Client: Which surface of the bacterial ribonuclease VapC does this antibody Fv cover?

Target: MTVVLDASMAISWLFEDERTEAAHNVLLRIVAEGAVVPSLWRLEVANVLRNAVRRGRCDEAFVDQSLTRLERLGLAIDDETDIHAWGATHTLSREQGLTPYDAAYLELAVRKRWPLASCDNDLVAAARRRSVEVLSV

Starting design: VH: EVQLVESGGGLMRPGGSLKLSCAASGFTFEDSLDSWVRQTPEKRLEWVAYIFELMNFWYYADTEKGRFTISRDNAKNTLYLQLSSLKIEDTAMYYCVREKVNQLGHGYWGQGTSVTVSS VL: DIKMTQSPSSMYASLGERVTFTCKASQDINKFVSWFQQRPGKSPKTLIYRSSNLEDGVPSRFSGSGSGQDYSLTISSLEYEDMGVYFCLQGLTMSRTFGGGTKLELK

In silico complex, binder last:
């Protein structure tokens, strides 16, 4: 079953100090069964890595290598993210107390009836309240 | 077509070392999860180690941790297993197994190379 | 580690019979089970992955099923070439584990 992949989970694979057995198991599942991301996901990942360089956590070579590795995983991009942005996504954002960006992941998981992989506590809690299967650390 | 050929096995005394090789063809290692699996004389199968270099992940079975090192040479399309501090319990047929991204759970198996450890 | 239990350790069957192998996990493994066949003197070969998906080139007489902790592999009509040992493997966790195998012999 395809998994909706949050940027936080993907970031946890890239930094050695964030790796856990749980994150490893999610990576194996993503590689075995595929994953889907909202259309905003690539920009969100890039932004997190940009900020990591600004804070001195990593260098430009690490960022370039990391983006290449994530791209080669062959993740699918949801082509309906924008269609739902001012509808179901907005409603979930309001009801669950999530940013619209985080709510986009939850909306995709609800619409597809697919599990959500995330390390974000607020998103995980919201997903569980909506009876979405969660793969977390 | 994926083909895997193991080599480097032999007869060893306890405490010895060997380096096993698995020459591969068919697709690049960058997009695969590559493993060493062993079969004991009792025919039990044990997953020993694997490497998923694309995402920089490695795994070693707890019983072999610290004694075995998995590695690969992308230019030669070859997977290695360095066996050190060999024990009689390491006696087995050693297979390499390759699983392509999006095809995990079903792998291509080599023919195996035999390792015998006896005093 | 997740323990995979296969029983019996061996069985006998006649050509044309329906044969079922079972594998029990020590916890729910969400259908992350693969089945392998090892013919005498050969390396293992993948038959089934993700509990029920037939590997390309595997005869349609093979099928897999199960969920939770309980899984099975079935040969609908046994053929001579099906002799060998059958193993299950859980692939849910990074510490992948095999069952002990079930040997199939012609009666």
């Amino acid at each position: 079953m395809t998994v909706v992949l949050d940027a936080s989970m993907a970031i946890s694979w890239l930094f050695e100090d964030e790796r856990t057995e749980a994150a490893h198991n999610v990576l194996l599942r993503i590689v075995a069964e595929g994953a889907v991301v909202p259309s905003l996901w690539r920009l969100e990942v890039a932004n997190v890595l940009r900020n990591a360089v600004r804070r001195g956590r990593c260098d430009e070579a690490f960022v370039d290598q990391s983006l290449t590795r994530l791209e080669r995983l062959g993740l699918a991009i949801d082509d309906e993210t924008d269609i739902h942005a001012w509808g179901a996504t907005h409603t979930l954002s309001r009801e669950q107390g999530l940013t619209p960006y985080d709510a986009a992941y939850l909306e995709l998981a609800v619409r597809k009836r697919w599990p959500l992989a995330s390390c974000d506590n607020d998103l995980v809690a919201a997903a569980r309240r909506r009876s979405v299967e969660v793969l977390s650390v | 077509e994926v083909q895997l050929v193991e080599s480097g096995g032999g007869l060893m005394r306890p405490g010895g070392s060997l380096k096993l090789s698995c020459a591969a063809s068919g697709f690049t290692f960058e997009d695969s999860l590559d493993s060493w699996v062993r079969q004991t004389p009792e025919k039990r199968l044990e997953w020993v180690a694997y490497i998923f270099e694309l995402m920089n992940f490695w795994y070693y079975a707890d019983t072999e941790k610290g004694r075995f090192t998995i590695s690969r040479d992308n230019a030669k399309n070859t997977l290695y297993l360095q066996l050190s501090s060999l024990k009689i319990e390491d006696t087995a047929m050693y297979y390499c197994v390759r699983e392509k991204v999006n095809q995990l759970g079903h792998g291509y198996w080599g023919q195996g190379t035999s390792v015998t450890v006896s005093s | 580690d997740i323990k995979m239990t296969q029983s019996p350790s061996s069985m006998y069957a006649s050509l044309g019979e329906r044969v079922t192998f079972t594998c029990k996990a020590s916890q729910d493994i969400n259908k992350f089970v693969s089945w392998f066949q090892q013919r005498p003197g050969k390396s293992p070969k993948t038959l089934i992955y993700r509990s029920s998906n037939l590997e390309d080139g595997v005869p349609s007489r093979f099928s897999g099923s199960g969920s939770g902790q309980d899984y099975s592999l079935t040969i609908s009509s046994l053929e001579y070439e099906d002799m060998g040992v059958y193993f299950c493997l859980q692939g849910l966790t990074m510490s992948r584990t095999f069952g002990g195998g079930t040997k199939l012999e012609l009666k």

Consultant: Mostly a helical face, with hydrophobic Trp13, Leu27, Leu28, Val31 and Leu73 among polar and charged residues such as His24, Glu33, Arg69 and Arg72. All structures and binding outcomes here are computed, not measured. Antibody residues are marked HC or LC for heavy or light chain and numbered sequentially along each; unmarked residues are the target's.

Client: Are HC Y50M, HC L104M and LC F32Y tolerated without loss of affinity?

Consultant: No, predicted affinity falls. HC Met50 reaches Leu28 but gives up the tyrosine's hydrogen bond and packing with His24. HC Met104 gains a backbone hydrogen bond to Ala32 while leaving Leu28 and Val31. LC Tyr32 adds hydrogen bonds to Arg29 and Glu33, which apparently cannot compensate.

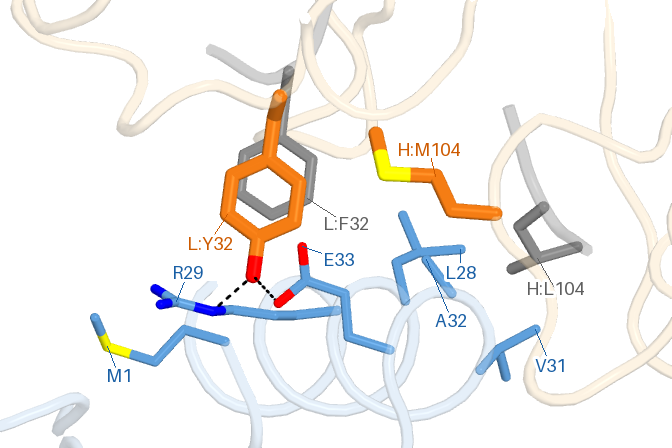
LC F32Y and HC L104M near Leu28, Arg29, Val31, Ala32 and Glu33, with old side chains gray, new ones orange and target residues blue. Throughout, dashed lines are the polar contacts of just the one model drawn; the text counts only contacts that most of the models share.

Client: Which binds more strongly, the parent sequence or a variant with HC L54Q, HC N102L and LC F32T?

Consultant: The parent sequence, by prediction. HC Gln54 keeps the backbone hydrogen bond to Arg69 but no longer rests against Arg69 and Arg72, whose long stems suit a leucine. HC Leu102 loses the backbone bond to Val31, and small LC Thr32 cannot replace the ring against Arg29 and Glu33.

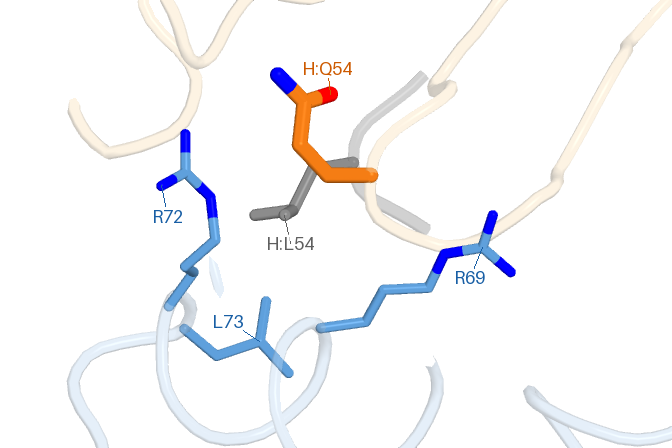
HC L54Q beside Arg69, Arg72 and Leu73.

Client: Summarise the binding consequence of HC E53Y, HC F57I and LC T93S.

Consultant: Reduced binding is predicted. In CDR-H2, HC Phe57 spans Trp13, Arg19, His24 and Leu27, whereas isoleucine retains only Arg19 and His24. LC Ser93 loosens the contact with Asn25, and HC Tyr53 finds no lasting partner. Thinner hydrophobic packing is a plausible cause.

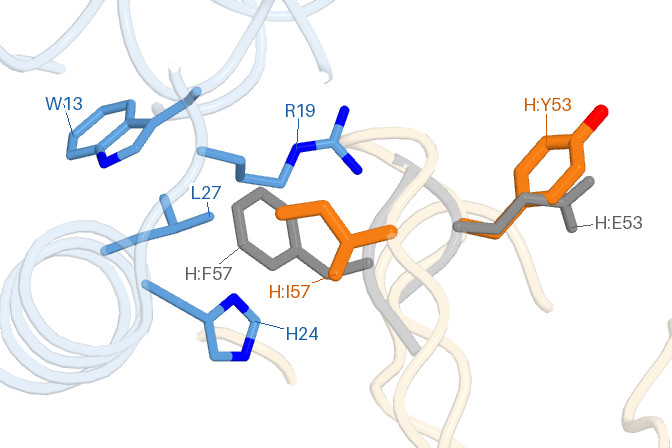
HC F57I and HC E53Y with Trp13, Arg19, His24 and Leu27.

Client: What happens to binding with HC F57L, HC W58T and HC G105Q?

Consultant: It improves in the model, and this variant becomes the parent sequence. HC Leu57 lets go of Trp13 and Arg19 but holds His24 and, unlike isoleucine, Leu27. HC position 58 only grazes His24 before and after, and HC position 105 has no stable contact. The contacts don't explain the gain.

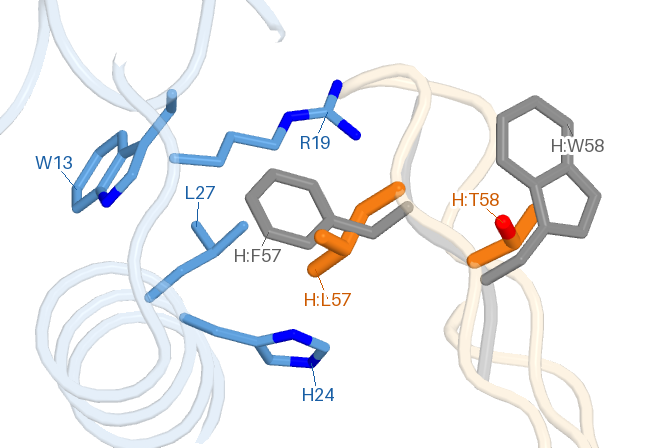
HC F57L and HC W58T with Trp13, Arg19, His24 and Leu27.

Client: Does affinity survive HC L54V, HC L57Y and HC V101A?

Consultant: No, some is predicted to be lost. HC Tyr57 regains Trp13 and Arg19, but shorter HC Val54 gives up packing against Arg69 and Arg72, and HC Ala101 scarcely reaches Val31. Trimming those hydrophobic side chains may cost more than the ring returns.

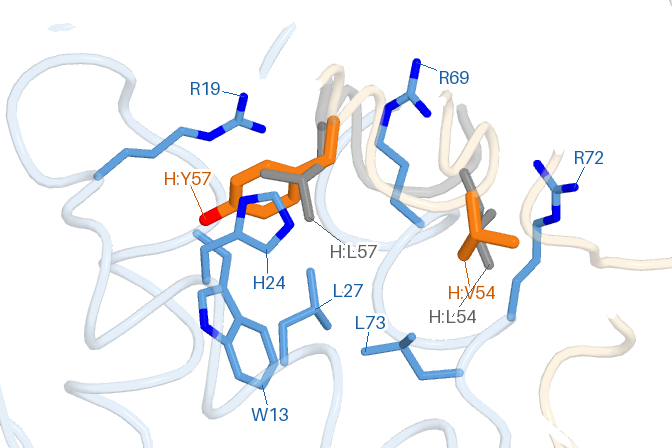
HC L57Y and HC L54V with Trp13, Arg19, His24, Leu27, Arg69, Arg72 and Leu73.

Client: How do HC F52L, HC L57D and LC R50K together rank against the parent sequence?

Consultant: The parent sequence is predicted to bind more strongly. HC Leu52 keeps Leu27 but loses Val31 and Leu73. HC Asp57 adds a salt bridge to Arg19 and a hydrogen bond to His24, while LC Lys50 forms a salt bridge with Glu33. Placing a charge against Leu27 may outweigh those gains, since it must shed water.

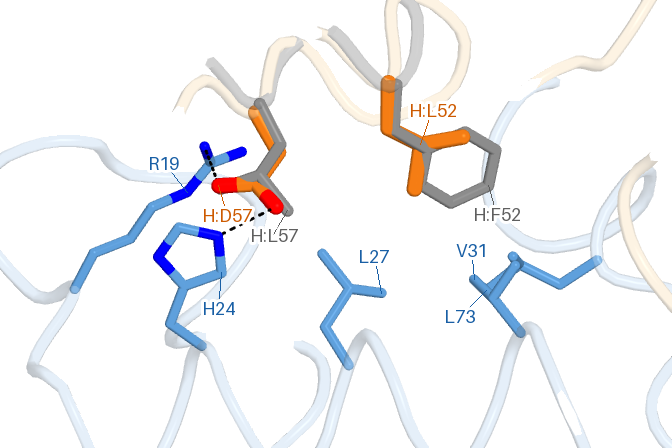
HC L57D and HC F52L with Arg19, His24, Leu27, Val31 and Leu73.

Client: Sum up the effect of HC L57N, HC V101L and LC M94L.

Consultant: Sharply reduced binding, the model says. HC Asn57 trades packing against His24 and Leu27 for a hydrogen bond to His24. HC Leu101 and LC Leu94 keep their predecessors' contacts, but HC Tyr50 stops nestling against His24 and HC Asn56 loses its backbone bond to Arg19. This suggests that CDR-H2 sits less snugly.

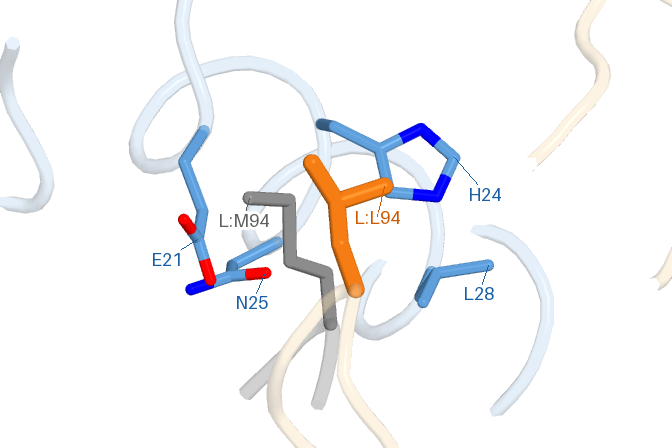
LC M94L beside Glu21, His24, Asn25 and Leu28.

Client: What if we go with LC R50Y, LC L92H and LC R96G?

Consultant: Predicted binding gets much weaker, and the model cannot place the antibody reliably. In the parent sequence, LC Arg50 lies against Glu33, LC Leu92 brushes Asn25 and LC Arg96 has no stable target contact. Losing a positive charge near Glu33 or disturbing CDR-L3 could matter, but there is no dependable structure to tell.

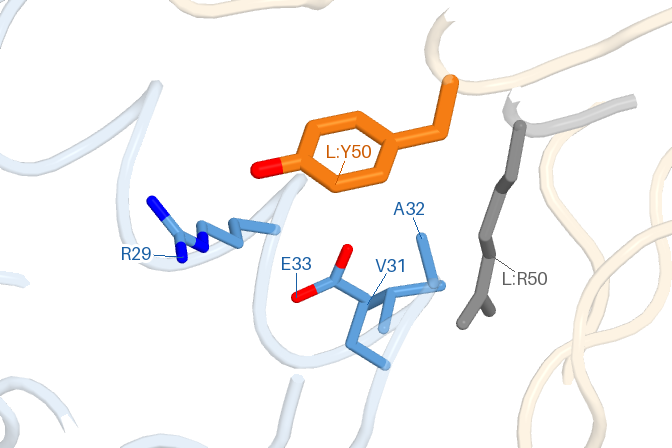
LC R50Y with Arg29, Val31, Ala32 and Glu33.

Client: Are HC E53Q, LC N30K and LC L92F tolerated?

Consultant: Yes, with predicted affinity about unchanged, so the parent sequence stays. LC Lys30 gains a salt bridge to Glu133, perhaps too exposed to water to add much. HC Gln53 loses a faint contact with Arg69, and LC Phe92 skims Asn25 as leucine does.

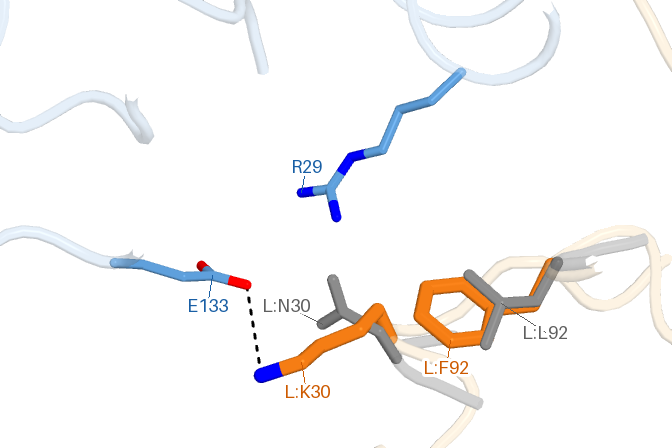
LC N30K and LC L92F with Arg29 and Glu133.

Client: Rank HC E30D, HC N102G and LC M94R against the parent sequence.

Consultant: They look equivalent in the prediction. HC Asp30 drops a marginal contact with Arg72. HC Gly102 replaces the asparagine's hydrogen bonds to the backbone of Arg72 and Leu73 with a main-chain bond to Val31. LC Arg94 preserves methionine's contacts with Glu21, His24 and Asn25, probably because it is also long and flexible.

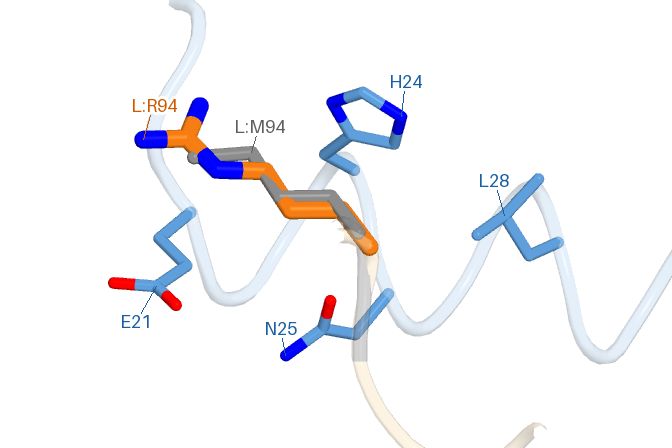
LC M94R beside Glu21, His24, Asn25 and Leu28.

Client: What is the binding consequence of HC E30I, HC L57I and LC R50I?

Consultant: Greatly reduced binding is expected. HC Ile57 holds His24 but again misses Leu27, suggesting that branching near the backbone fits poorly here. HC Met55 also loses its backbone bond to Arg19. LC Ile50 touches Arg29 and Glu33 but offers the glutamate no opposite charge, and HC position 30 remains marginal.

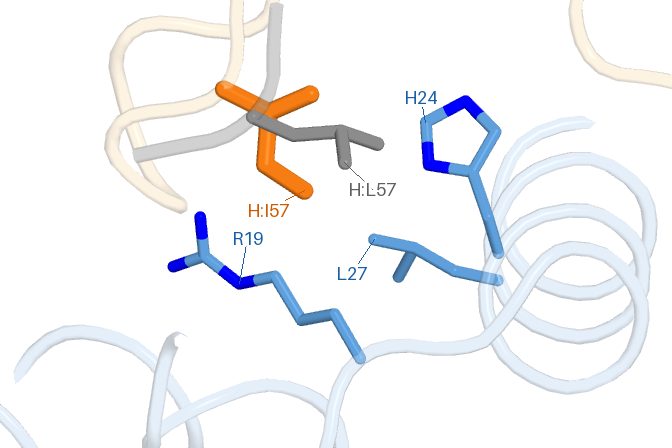
HC L57I beside Arg19, His24 and Leu27.

Client: What happens with HC K100E, HC V101I and HC N102G?

Consultant: Predicted binding is roughly unchanged. In CDR-H3, the charge reversal at HC position 100 has no steady partner. HC Ile101 and HC Gly102 only brush Val31, and the bonds to Arg72 and Leu73 disappear. The asparagine side chain again seems dispensable.

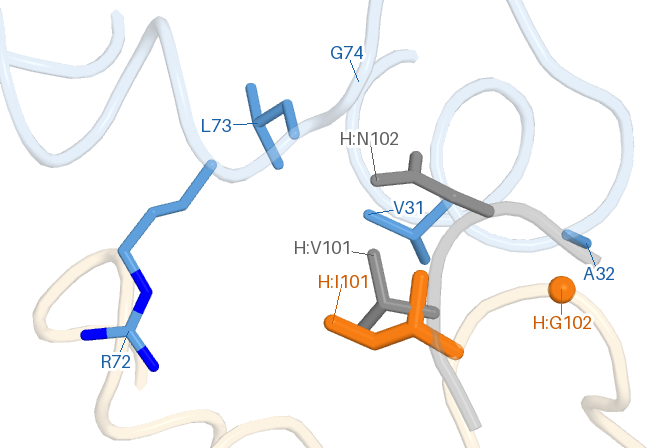
HC N102G and HC V101I with Val31, Ala32, Arg72, Leu73 and Gly74.

Client: Can the design take HC F52L, HC V101I and LC T93I without losing affinity?

Consultant: Yes, predicted affinity even improves, making this the new parent sequence. LC Ile93 settles against Asn25, which threonine only grazes. HC Ile101 keeps Val31 covered with a larger side chain, while HC Leu52 holds Leu27 but releases Val31 and Leu73. Closer packing by the isoleucines may help, though no variant isolates either.

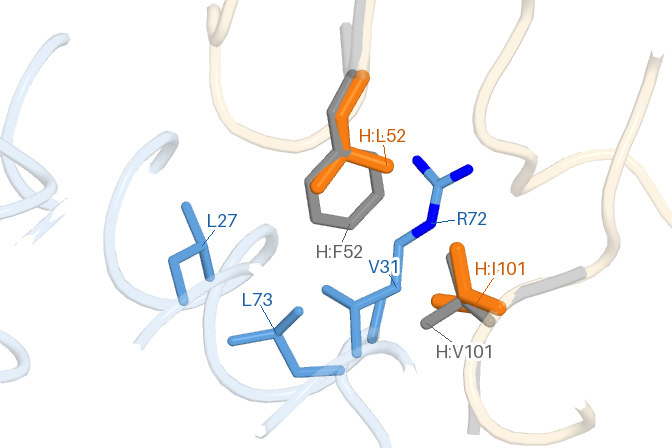
HC F52L and HC V101I with Leu27, Val31, Arg72 and Leu73.

Client: Which is stronger, that parent sequence or one with HC L52M, HC L57S and HC L104M?

Consultant: The parent sequence, by a wide predicted margin. HC Met52 adds contact with Val31, but HC Ser57 abandons packing against His24 and Leu27 for a hydrogen bond to His24, as asparagine does. HC Met104 loosens from Ala32, and HC Met55 from Arg69. A polar bond again seems a poor substitute for hydrophobic cover.

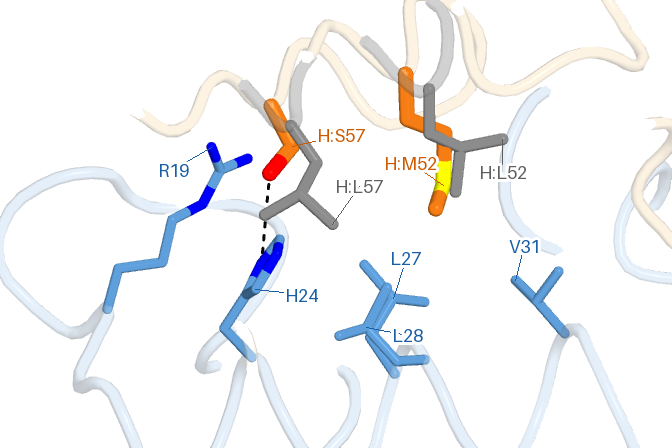
HC L57S and HC L52M with Arg19, His24, Leu27, Leu28 and Val31.

Client: Summarise the effect of HC I101F, HC N102T and LC F32Y.

Consultant: Reduced binding in the model. HC Phe101 still meets Val31, but HC Thr102 loses the hydrogen bonds to the backbone of Val31 and Leu73. Since glycine is tolerated there, loop shape may matter more than those bonds. LC Tyr32 again bonds to Arg29 and Glu33 without rescuing the variant.

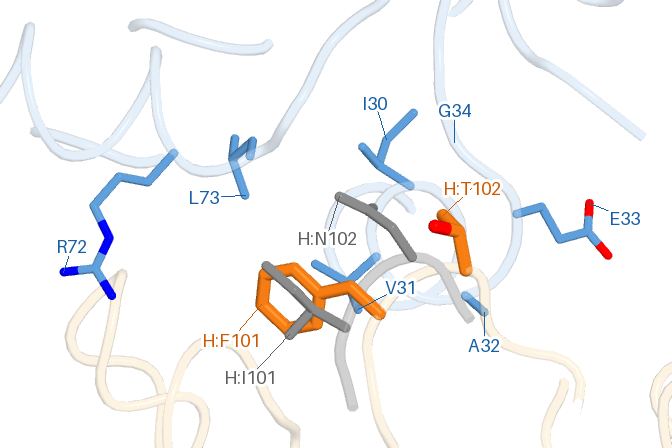
HC N102T and HC I101F with Val31, Ala32, Arg72 and Leu73.

Client: What does binding do with HC D31T, LC F32Y and LC M94L?

Consultant: It is predicted to weaken. Uncharged HC Thr31 forfeits the salt bridge to Arg72. LC Tyr32 gains its hydrogen bonds but stops lying against Arg29. LC Leu94 adds packing with Asn25, while HC Tyr50 loses both its hydrogen bond and its packing with His24.

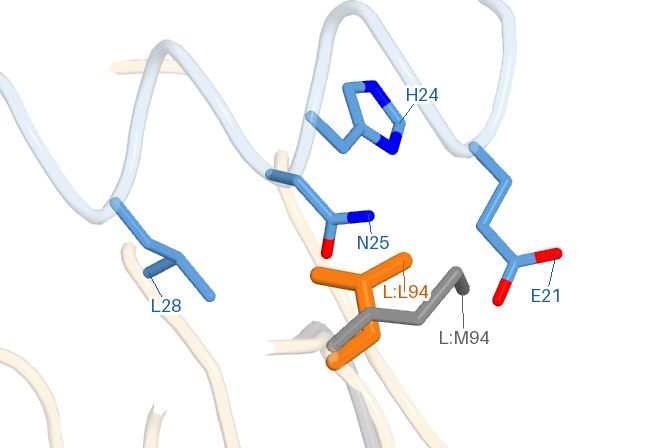
LC M94L beside Glu21, His24, Asn25 and Leu28.

Client: Is affinity preserved with HC N56I, HC N102T and LC M94L?

Consultant: No, the model predicts a loss. HC Ile56 leans against Arg19 and Arg69, but both it and HC Met55 lose backbone bonds to Arg19. HC Thr102 keeps the Val31 bond and drops the one to Leu73. LC Leu94 extends to Asn25 and Leu28, yet HC Tyr50 again leaves His24. That packing disappears in every LC M94L variant, hinting that leucine disturbs it.

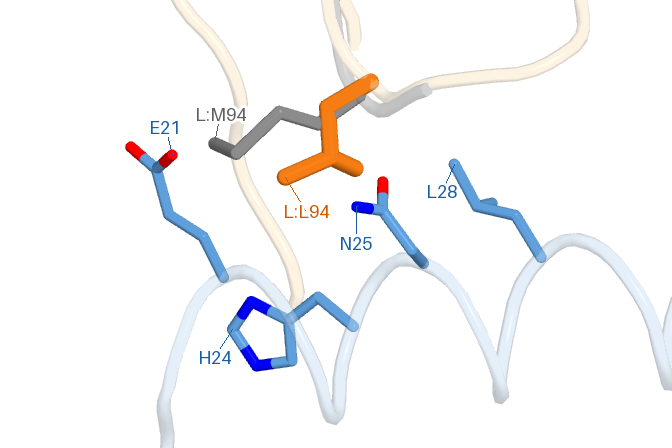
LC M94L with Glu21, His24, Asn25 and Leu28.

Client: Which design is best overall?

Consultant: The one carrying HC F52L, F57L, W58T, V101I and G105Q, plus LC T93I. It is predicted to bind far better than the start, with a confidently modelled interface.

Final design: VH: EVQLVESGGGLMRPGGSLKLSCAASGFTFEDSLDSWVRQTPEKRLEWVAYILELMNLTYYADTEKGRFTISRDNAKNTLYLQLSSLKIEDTAMYYCVREKINQLQHGYWGQGTSVTVSS VL: DIKMTQSPSSMYASLGERVTFTCKASQDINKFVSWFQQRPGKSPKTLIYRSSNLEDGVPSRFSGSGSGQDYSLTISSLEYEDMGVYFCLQGLIMSRTFGGGTKLELK

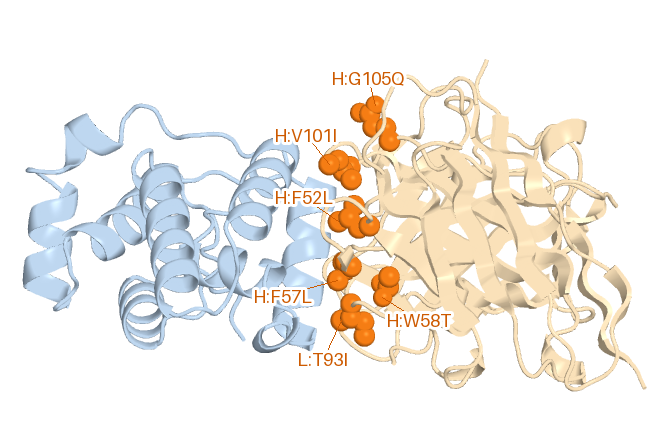
The final complex, with the target pale blue, the binder pale orange and side chains that differ from the start as orange spheres.

Client: So what does this target want from a binder?

Consultant: The predictions favor hydrophobic cover of Leu27, Val31 and Leu73, much of it from CDR-H2. That means leucine at HC 52, 54 and 57, methionine at HC 55, which also reaches Trp13, and a mid-sized aliphatic residue such as isoleucine at HC 101. HC Leu104 covers Ala32, LC Ile93 meets Asn25, and LC Phe32 lies against Arg29 and Glu33.

Around these, they favor HC Tyr50 bonding to His24, backbone bonds from HC Met55 and HC Asn56 to Arg19, and opposite charges: HC Asp31 for Arg72 and LC Arg50 for Glu33. Asparagine or glycine suits HC 102, and a long, flexible side chain suits LC 94.

They disfavor polar residues or isoleucine at HC 57, leucine at LC 94, tyrosine at LC 32 and an uncharged residue at LC 50, though each is seen only alongside other mutations. Above all, avoid trading hydrophobic packing for extra hydrogen bonds or salt bridges.